# Mutations in a minibinder for the molybdopterin synthase sulfur carrier subunit

Target, the molybdopterin synthase sulfur carrier subunit from Paracoccaceae: MVEINLWSGLRRLAGDQVVIPVTGSTVRAILDALVAAHPALAPVIKAGVSVSVNGEIVTDLNAPVAETDEVYLIQRIKGG

Starting binder: SLRAERLMKLFEKKIEKYRKRVEEAAKNGGSVEELKKIMEEFENDKEVKRLMKELKKLGMKKSWRAHFEFMDGFSDTYDEVKARQ

This is the structural model for those sequences.
Amino acid sequence: MVEINLWSGLRRLAGDQVVIPVTGSTVRAILDALVAAHPALAPVIKAGVSVSVNGEIVTDLNAPVAETDEVYLIQRIKGG
Amino acid sequence: SLRAERLMKLFEKKIEKYRKRVEEAAKNGGSVEELKKIMEEFENDKEVKRLMKELKKLGMKKSWRAHFEFMDGFSDTYDEVKARQ
Repeated sequence: MVEINLWSGLRRLAGDQVVIPVTGSTVRAILDALVAAHPALAPVIKAGVSVSVNGEIVTDLNAPVAETDEVYLIQRIKGG
Repeated sequence: SLRAERLMKLFEKKIEKYRKRVEEAAKNGGSVEELKKIMEEFENDKEVKRLMKELKKLGMKKSWRAHFEFMDGFSDTYDEVKARQ
């Protein structure tokens, strides 16, 4: 399973879990699985998050994700 | 390797400098706009970008973990300041 690391603000919506294991092989699939497991995250995920895979911000939702990858969700803070 | 460790120390010093700026801004009654400006500077800092790229090439996982820890701490401070205003 892919382990998704949540920032502190998201953890409160996911039962205070720091890391959520999900099944999926693309950024889209793991985000969909995350929301399916924790529906309270849906508004934040739909509003937009930054996804880091092994230290690289990934914008392509079809990008592959391996089970050994370190995946982080980062709050998207826009200047406007 | 010794090169990776040296670059990691430089990266950690950059992170600490930005972390202190965020903390000082928040403690001194700084606005959300001031915090956004600090984050914009961090995201556009060419040395930070270079160090992250090089440390990733060297397999130094601590670099992107440290980056996440900074972003997480920034998010907490940002949310706290935003709630005050």

All structures and binding effects described here came from computation, and none was measured.

## Step 1: Trp64 to Tyr, Tyr78 to Leu

Mutating Trp64 to Tyr and Tyr78 to Leu, both in binder helix 4, ranked worse than the starting design. Tyr64 still rested on target Asn54 and Gly55 and added packing on Glu70 and Tyr72, but lost tryptophan's hydrogen bond to Glu70. The shorter Leu78 only grazed target Ile77, against which tyrosine had packed.

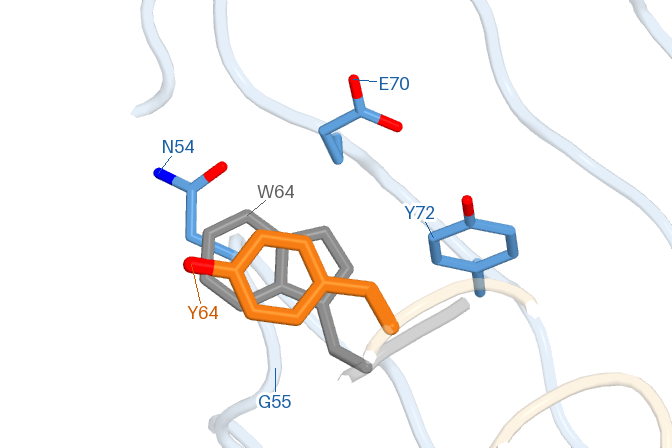
Trp64 to Tyr beside target Asn54, Gly55, Glu70 and Tyr72, with the old side chain gray, the new one orange and the target blue. Only one of the repeated predictions is pictured each time, with dashes for its possible hydrogen bonds; only those that persist from model to model count as bonds in the text.

## Step 2: Trp64 to Asn, Phe68 to Trp

Binder Trp64 to Asn with Phe68 to Trp also ranked below the start. Asn64 kept the hydrogen bond to target Glu70 but no longer covered Asn54. Phe68 had lain against target Leu6, Trp7, Tyr72 and Ile74. Its bulkier replacement gained target Asn5 and a hydrogen bond to the Leu73 backbone but left Trp7, suggesting a poorer fit.

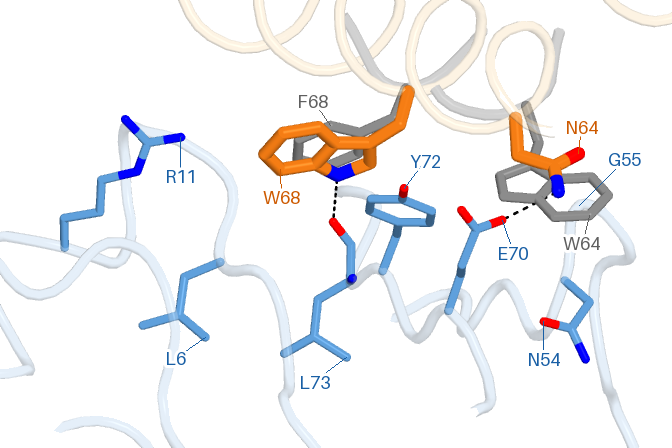
Phe68 to Trp and Trp64 to Asn near target Leu6, Asn54, Gly55, Glu70, Tyr72 and Leu73.

## Step 3: Arg65 to Asp, Tyr78 to Phe

With binder Arg65 changed to Asp and Tyr78 to Phe, the design ranked far worse, and no reliable complex was predicted. Arg65 had formed a salt bridge with target Glu70, which aspartate would be expected to repel. Phe78 removed only a hydroxyl from the ring beside target Ile77, though its effect could not be separated.

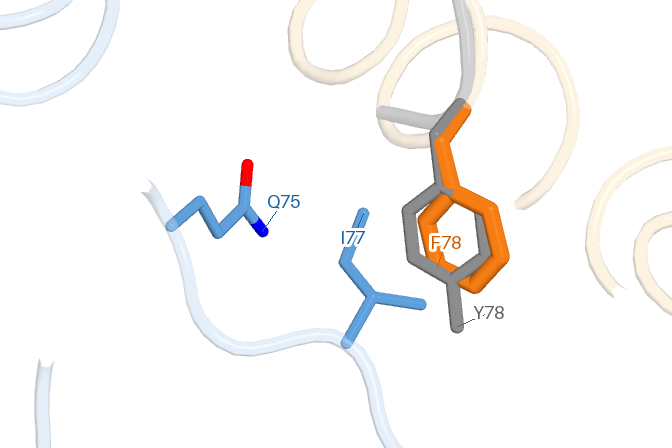
Tyr78 to Phe, overlaid on the earlier pose, with target Gln75 and Ile77.

## Step 4: Trp64 to Tyr, Asp79 to Glu

The modelled interaction weakened when binder Trp64 to Tyr was paired with Asp79 to Glu. The longer Glu79 preserved the hydrogen bond to target Gln75, whereas Tyr64 again packed on target Glu70 without bonding to it. That loss may have contributed.

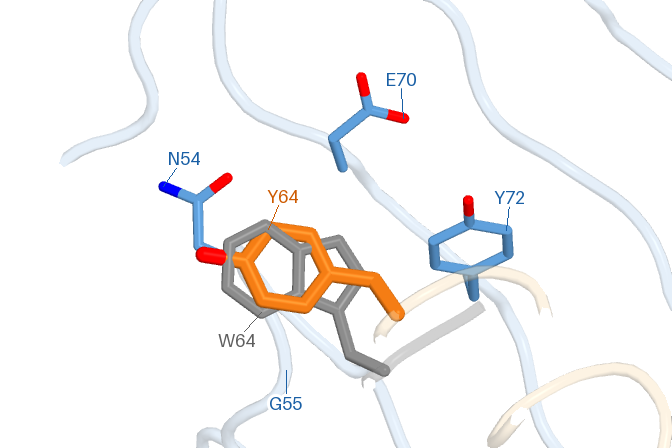
Trp64 to Tyr with target Asn54, Gly55, Glu70 and Tyr72.

## Step 5: Lys36 to Arg, Lys61 to Gly

Binder Lys36 to Arg and Lys61 to Gly ranked far worse, leaving the binder's placement uncertain. Lys36, in helix 2, had packed on Ile77 and Gly79 of the target's tail and hydrogen-bonded to the Lys78 backbone. Lys61 had scarcely reached target Glu70. Arginine may have crowded the tail, or glycine may have loosened helix 4.

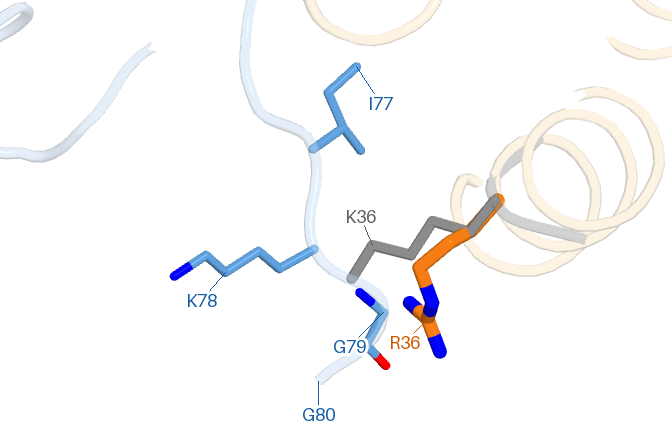
Lys36 to Arg, superimposed on the earlier pose, beside target Ile77 to Gly80.

## Step 6: Lys36 to Ala, Phe74 to Ile

Changing binder Lys36 to Ala and Phe74 to Ile ranked better, and this variant replaced the start as the best design so far. Ala36 gave up lysine's hydrogen bond but packed on target Ile77 and Lys78, while Ile74 retained the contact with Ile77. Binder Glu33 and Met39 now met target Gly79 and Ile77, respectively. The smaller side chains perhaps let the tail settle against helix 2.

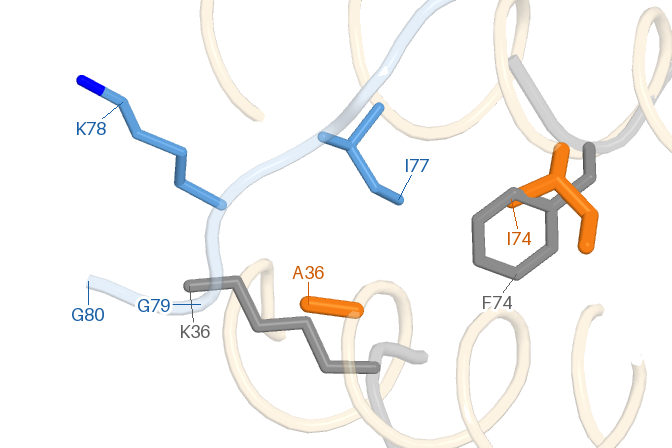
Lys36 to Ala and Phe74 to Ile with target Ile77, Lys78, Gly79 and Gly80.

## Step 7: Ile74 to Val, Asp76 to Glu

The modelled interaction grew stronger with binder Ile74 to Val and Asp76 to Glu, and both mutations were carried forward. Val74 still packed on target Ile77. Asp76 had only brushed target Ser8 and Gly9, but Glu76, one methylene longer, packed on Ser8 and formed a salt bridge with Arg12. This reach plausibly helped, even as binder Lys56 lost its salt bridge to target Glu56.

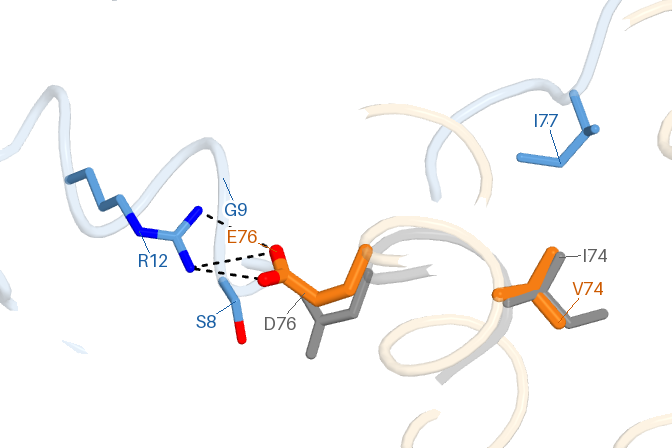
Asp76 to Glu and Ile74 to Val with target Ser8, Gly9, Arg12 and Ile77.

## Step 8: Leu35 to Ile, Glu76 to Asp

Binder Leu35 to Ile, together with the reversal Glu76 to Asp, ranked worse than the step 7 design. Position 35, in helix 2, stayed marginal to target Ile77. Asp76 lost the salt bridge to target Arg12 and most of its contact with Ser8, supporting the inference that the acid needed glutamate's length.

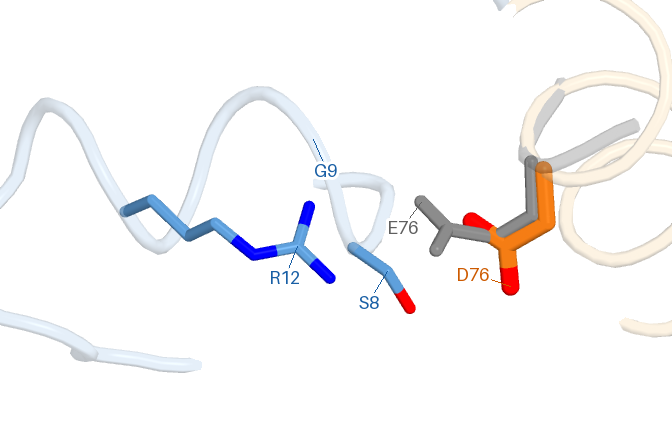
Glu76 to Asp near target Ser8, Gly9 and Arg12.

## Step 9: Tyr78 to Met, Asp79 to Ile

Mutating binder Tyr78 to Met and Asp79 to Ile ranked far worse and yielded no dependable binding pose. In the best design so far, Tyr78 lay along target Gln75, Ile77 and Lys78 and bonded to the Lys78 backbone, while Asp79 bonded to target Gln75. Neither nonpolar replacement was suited to such hydrogen bonds.

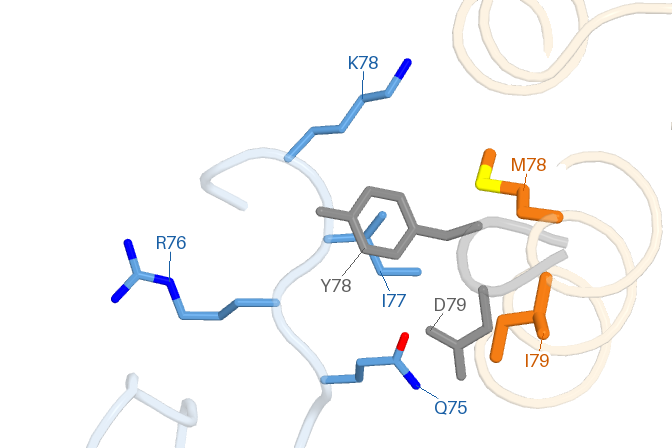
Tyr78 to Met and Asp79 to Ile with target Gln75, Arg76, Ile77 and Lys78.

## Step 10: Trp64 to His, Arg65 to Lys

Binder Trp64 to His with Arg65 to Lys made the modelled interaction much weaker. His64 kept tryptophan's contacts and added a hydrogen bond to the target Asn54 backbone, although binder Lys56 lost its own bond there. Lys65 remained positive but dropped the salt bridge to target Glu70, suggesting that arginine's reach and shape mattered as well as charge.

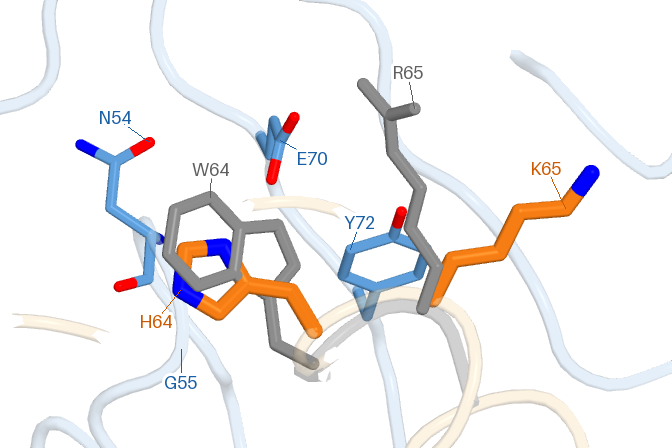
Trp64 to His and Arg65 to Lys with target Asn54, Gly55, Glu70 and Tyr72.

## Step 11: Phe68 to Ile, Met71 to Lys

The ranking fell sharply for binder Phe68 to Ile and Met71 to Lys, and the complex could not be modelled with confidence. Phe68 had covered target Leu6, Trp7 and Tyr72, and Met71 had covered target Ile74. Removing the ring while adding a charge probably suited this hydrophobic patch poorly.

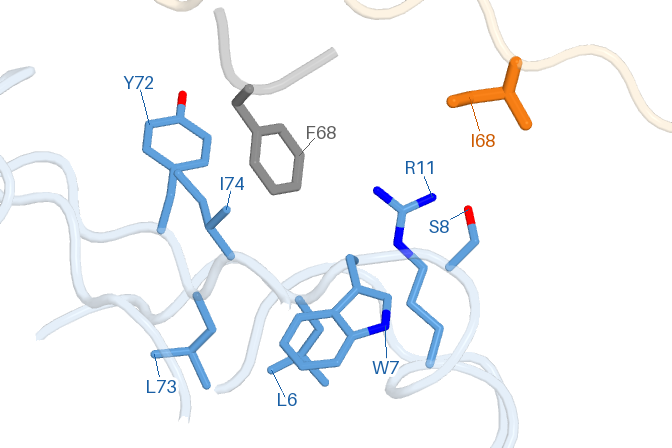
Phe68 to Ile, placed on the earlier pose, among target Leu6, Trp7, Tyr72 and Ile74.

## Step 12: Lys56 to Arg, Trp64 to Tyr

Binder Lys56 to Arg with Trp64 to Tyr ranked about level with the best design so far, which was retained. Arg56, in helix 3, moved the backbone hydrogen bond from target Asn54 to Gly55 and packed on Gly55 and Glu56. Tyr64 again lacked the bond to target Glu70, and binder Arg65 traded that partner for target Asn5 and Tyr72. Gains and losses may have cancelled.

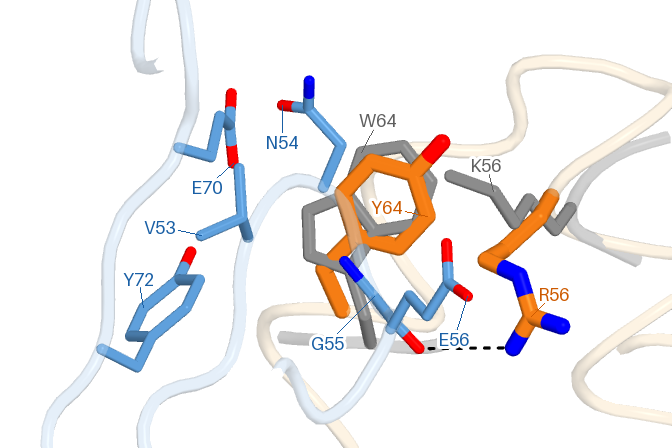
Trp64 to Tyr and Lys56 to Arg with target Asn54, Gly55, Glu56 and Glu70.

## Step 13: Lys56 to Asn, Glu76 to Arg

A much weaker modelled interaction followed binder Lys56 to Asn and Glu76 to Arg. The short Asn56 lost the hydrogen bond to the target Asn54 backbone. Arg76 still packed on target Ser8 but replaced the salt bridge to Arg12 with a like charge, which was probably unfavorable.

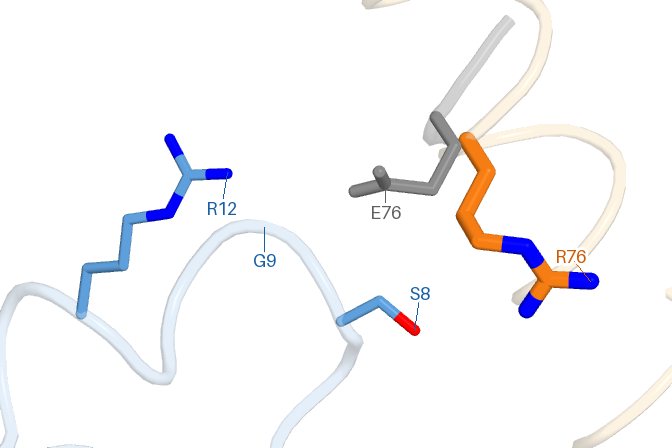
Glu76 to Arg beside target Ser8, Gly9 and Arg12.

## Step 14: Val32 to Thr, Phe68 to Lys

Binder Val32 to Thr and Phe68 to Lys ranked far worse, with no trustworthy arrangement of the two chains. Threonine added polarity where Val32, in helix 2, had packed on target Gly79. The likelier problem was a charged Lys68 facing target Leu6, Trp7 and Tyr72.

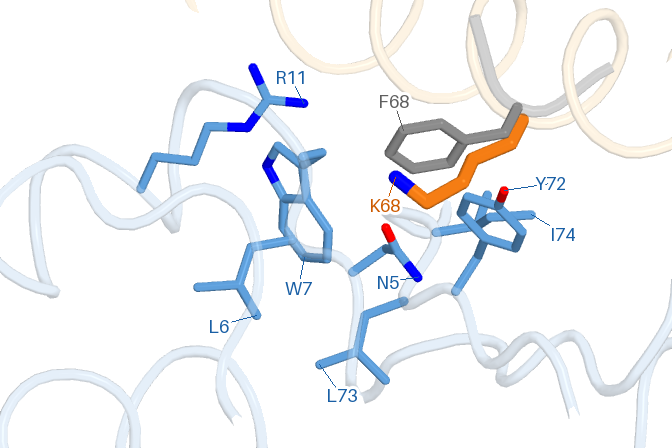
Phe68 to Lys, overlaid on the earlier pose, near target Leu6, Trp7, Tyr72 and Ile74.

## Step 15: Met52 to Leu, Phe68 to Leu

Changing binder Met52 and Phe68 each to Leu ranked far worse and shifted the pose. Position 52, in helix 3, lost its faint contact with target Gly55. Leu68 packed on target Tyr72 and Ile74 but no longer on Leu6 or Trp7, so hydrophobicity alone seemed insufficient to replace the ring.

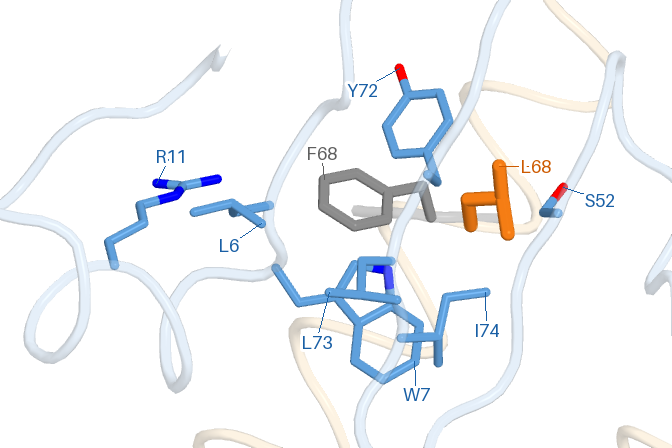
Phe68 to Leu with target Leu6, Trp7, Tyr72 and Ile74.

## Step 16: Lys61 to Trp, Asp79 to Ser

With binder Lys61 to Trp and Asp79 to Ser, the design ranked far worse and its docking was unresolved. Tryptophan added bulk where lysine had hardly met target Glu70, and serine may have been too short to bond to target Gln75. The contacts did not establish which mattered.

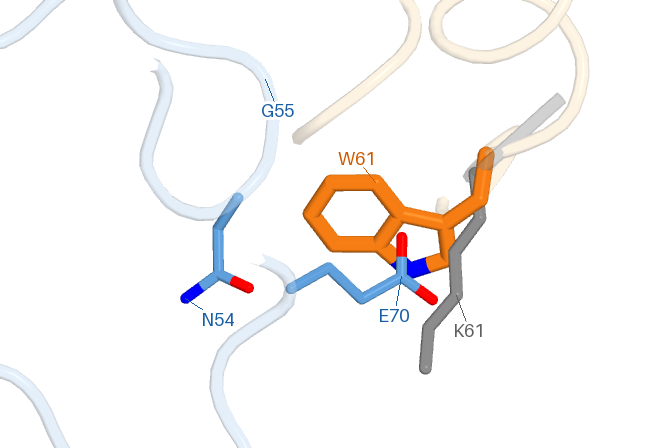
Lys61 to Trp near target Asn54, Gly55 and Glu70.

## The final design and what the target favors

The step 7 design was the best overall. It carried Lys36 to Ala, Phe74 to Val and Asp76 to Glu, ranked far better than the start and had a confidently predicted interface.

Final binder: SLRAERLMKLFEKKIEKYRKRVEEAAKNGGSVEELAKIMEEFENDKEVKRLMKELKKLGMKKSWRAHFEFMDGVSETYDEVKARQ

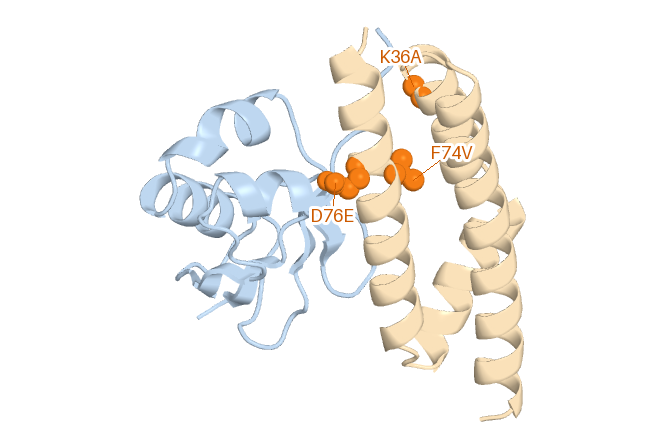
The final complex, with the target pale blue, the binder pale orange and side chains that differ from the start as orange spheres.

Because mutations came in pairs, the preferences at single positions are inferences. The predictions favor a hydrophobic center on binder helix 4, with Phe68 against target Leu6, Trp7 and Tyr72, and Met71 against target Ile74. Every variant that replaced Phe68, whether with a larger, aliphatic or charged residue, ranked lower.

Around this center, they favor polar groups with sufficient reach. Binder Glu76 paired with target Arg12, Arg65 with target Glu70, and Asp79 with target Gln75. Binder Trp64 covered target Asn54 and Gly55 while bonding to Glu70, and a long basic residue at binder position 56 reached the backbone of that same loop. Binder Asp72 bonded to target Ser8 but was never varied.

Along the target's tail, the predictions favor compact binder residues, Ala36 and Val74, together with Tyr78 for packing and a backbone hydrogen bond. They disfavor charge in the hydrophobic center, a shortened acid opposite target Arg12, and like charges facing target Arg12 or Glu70.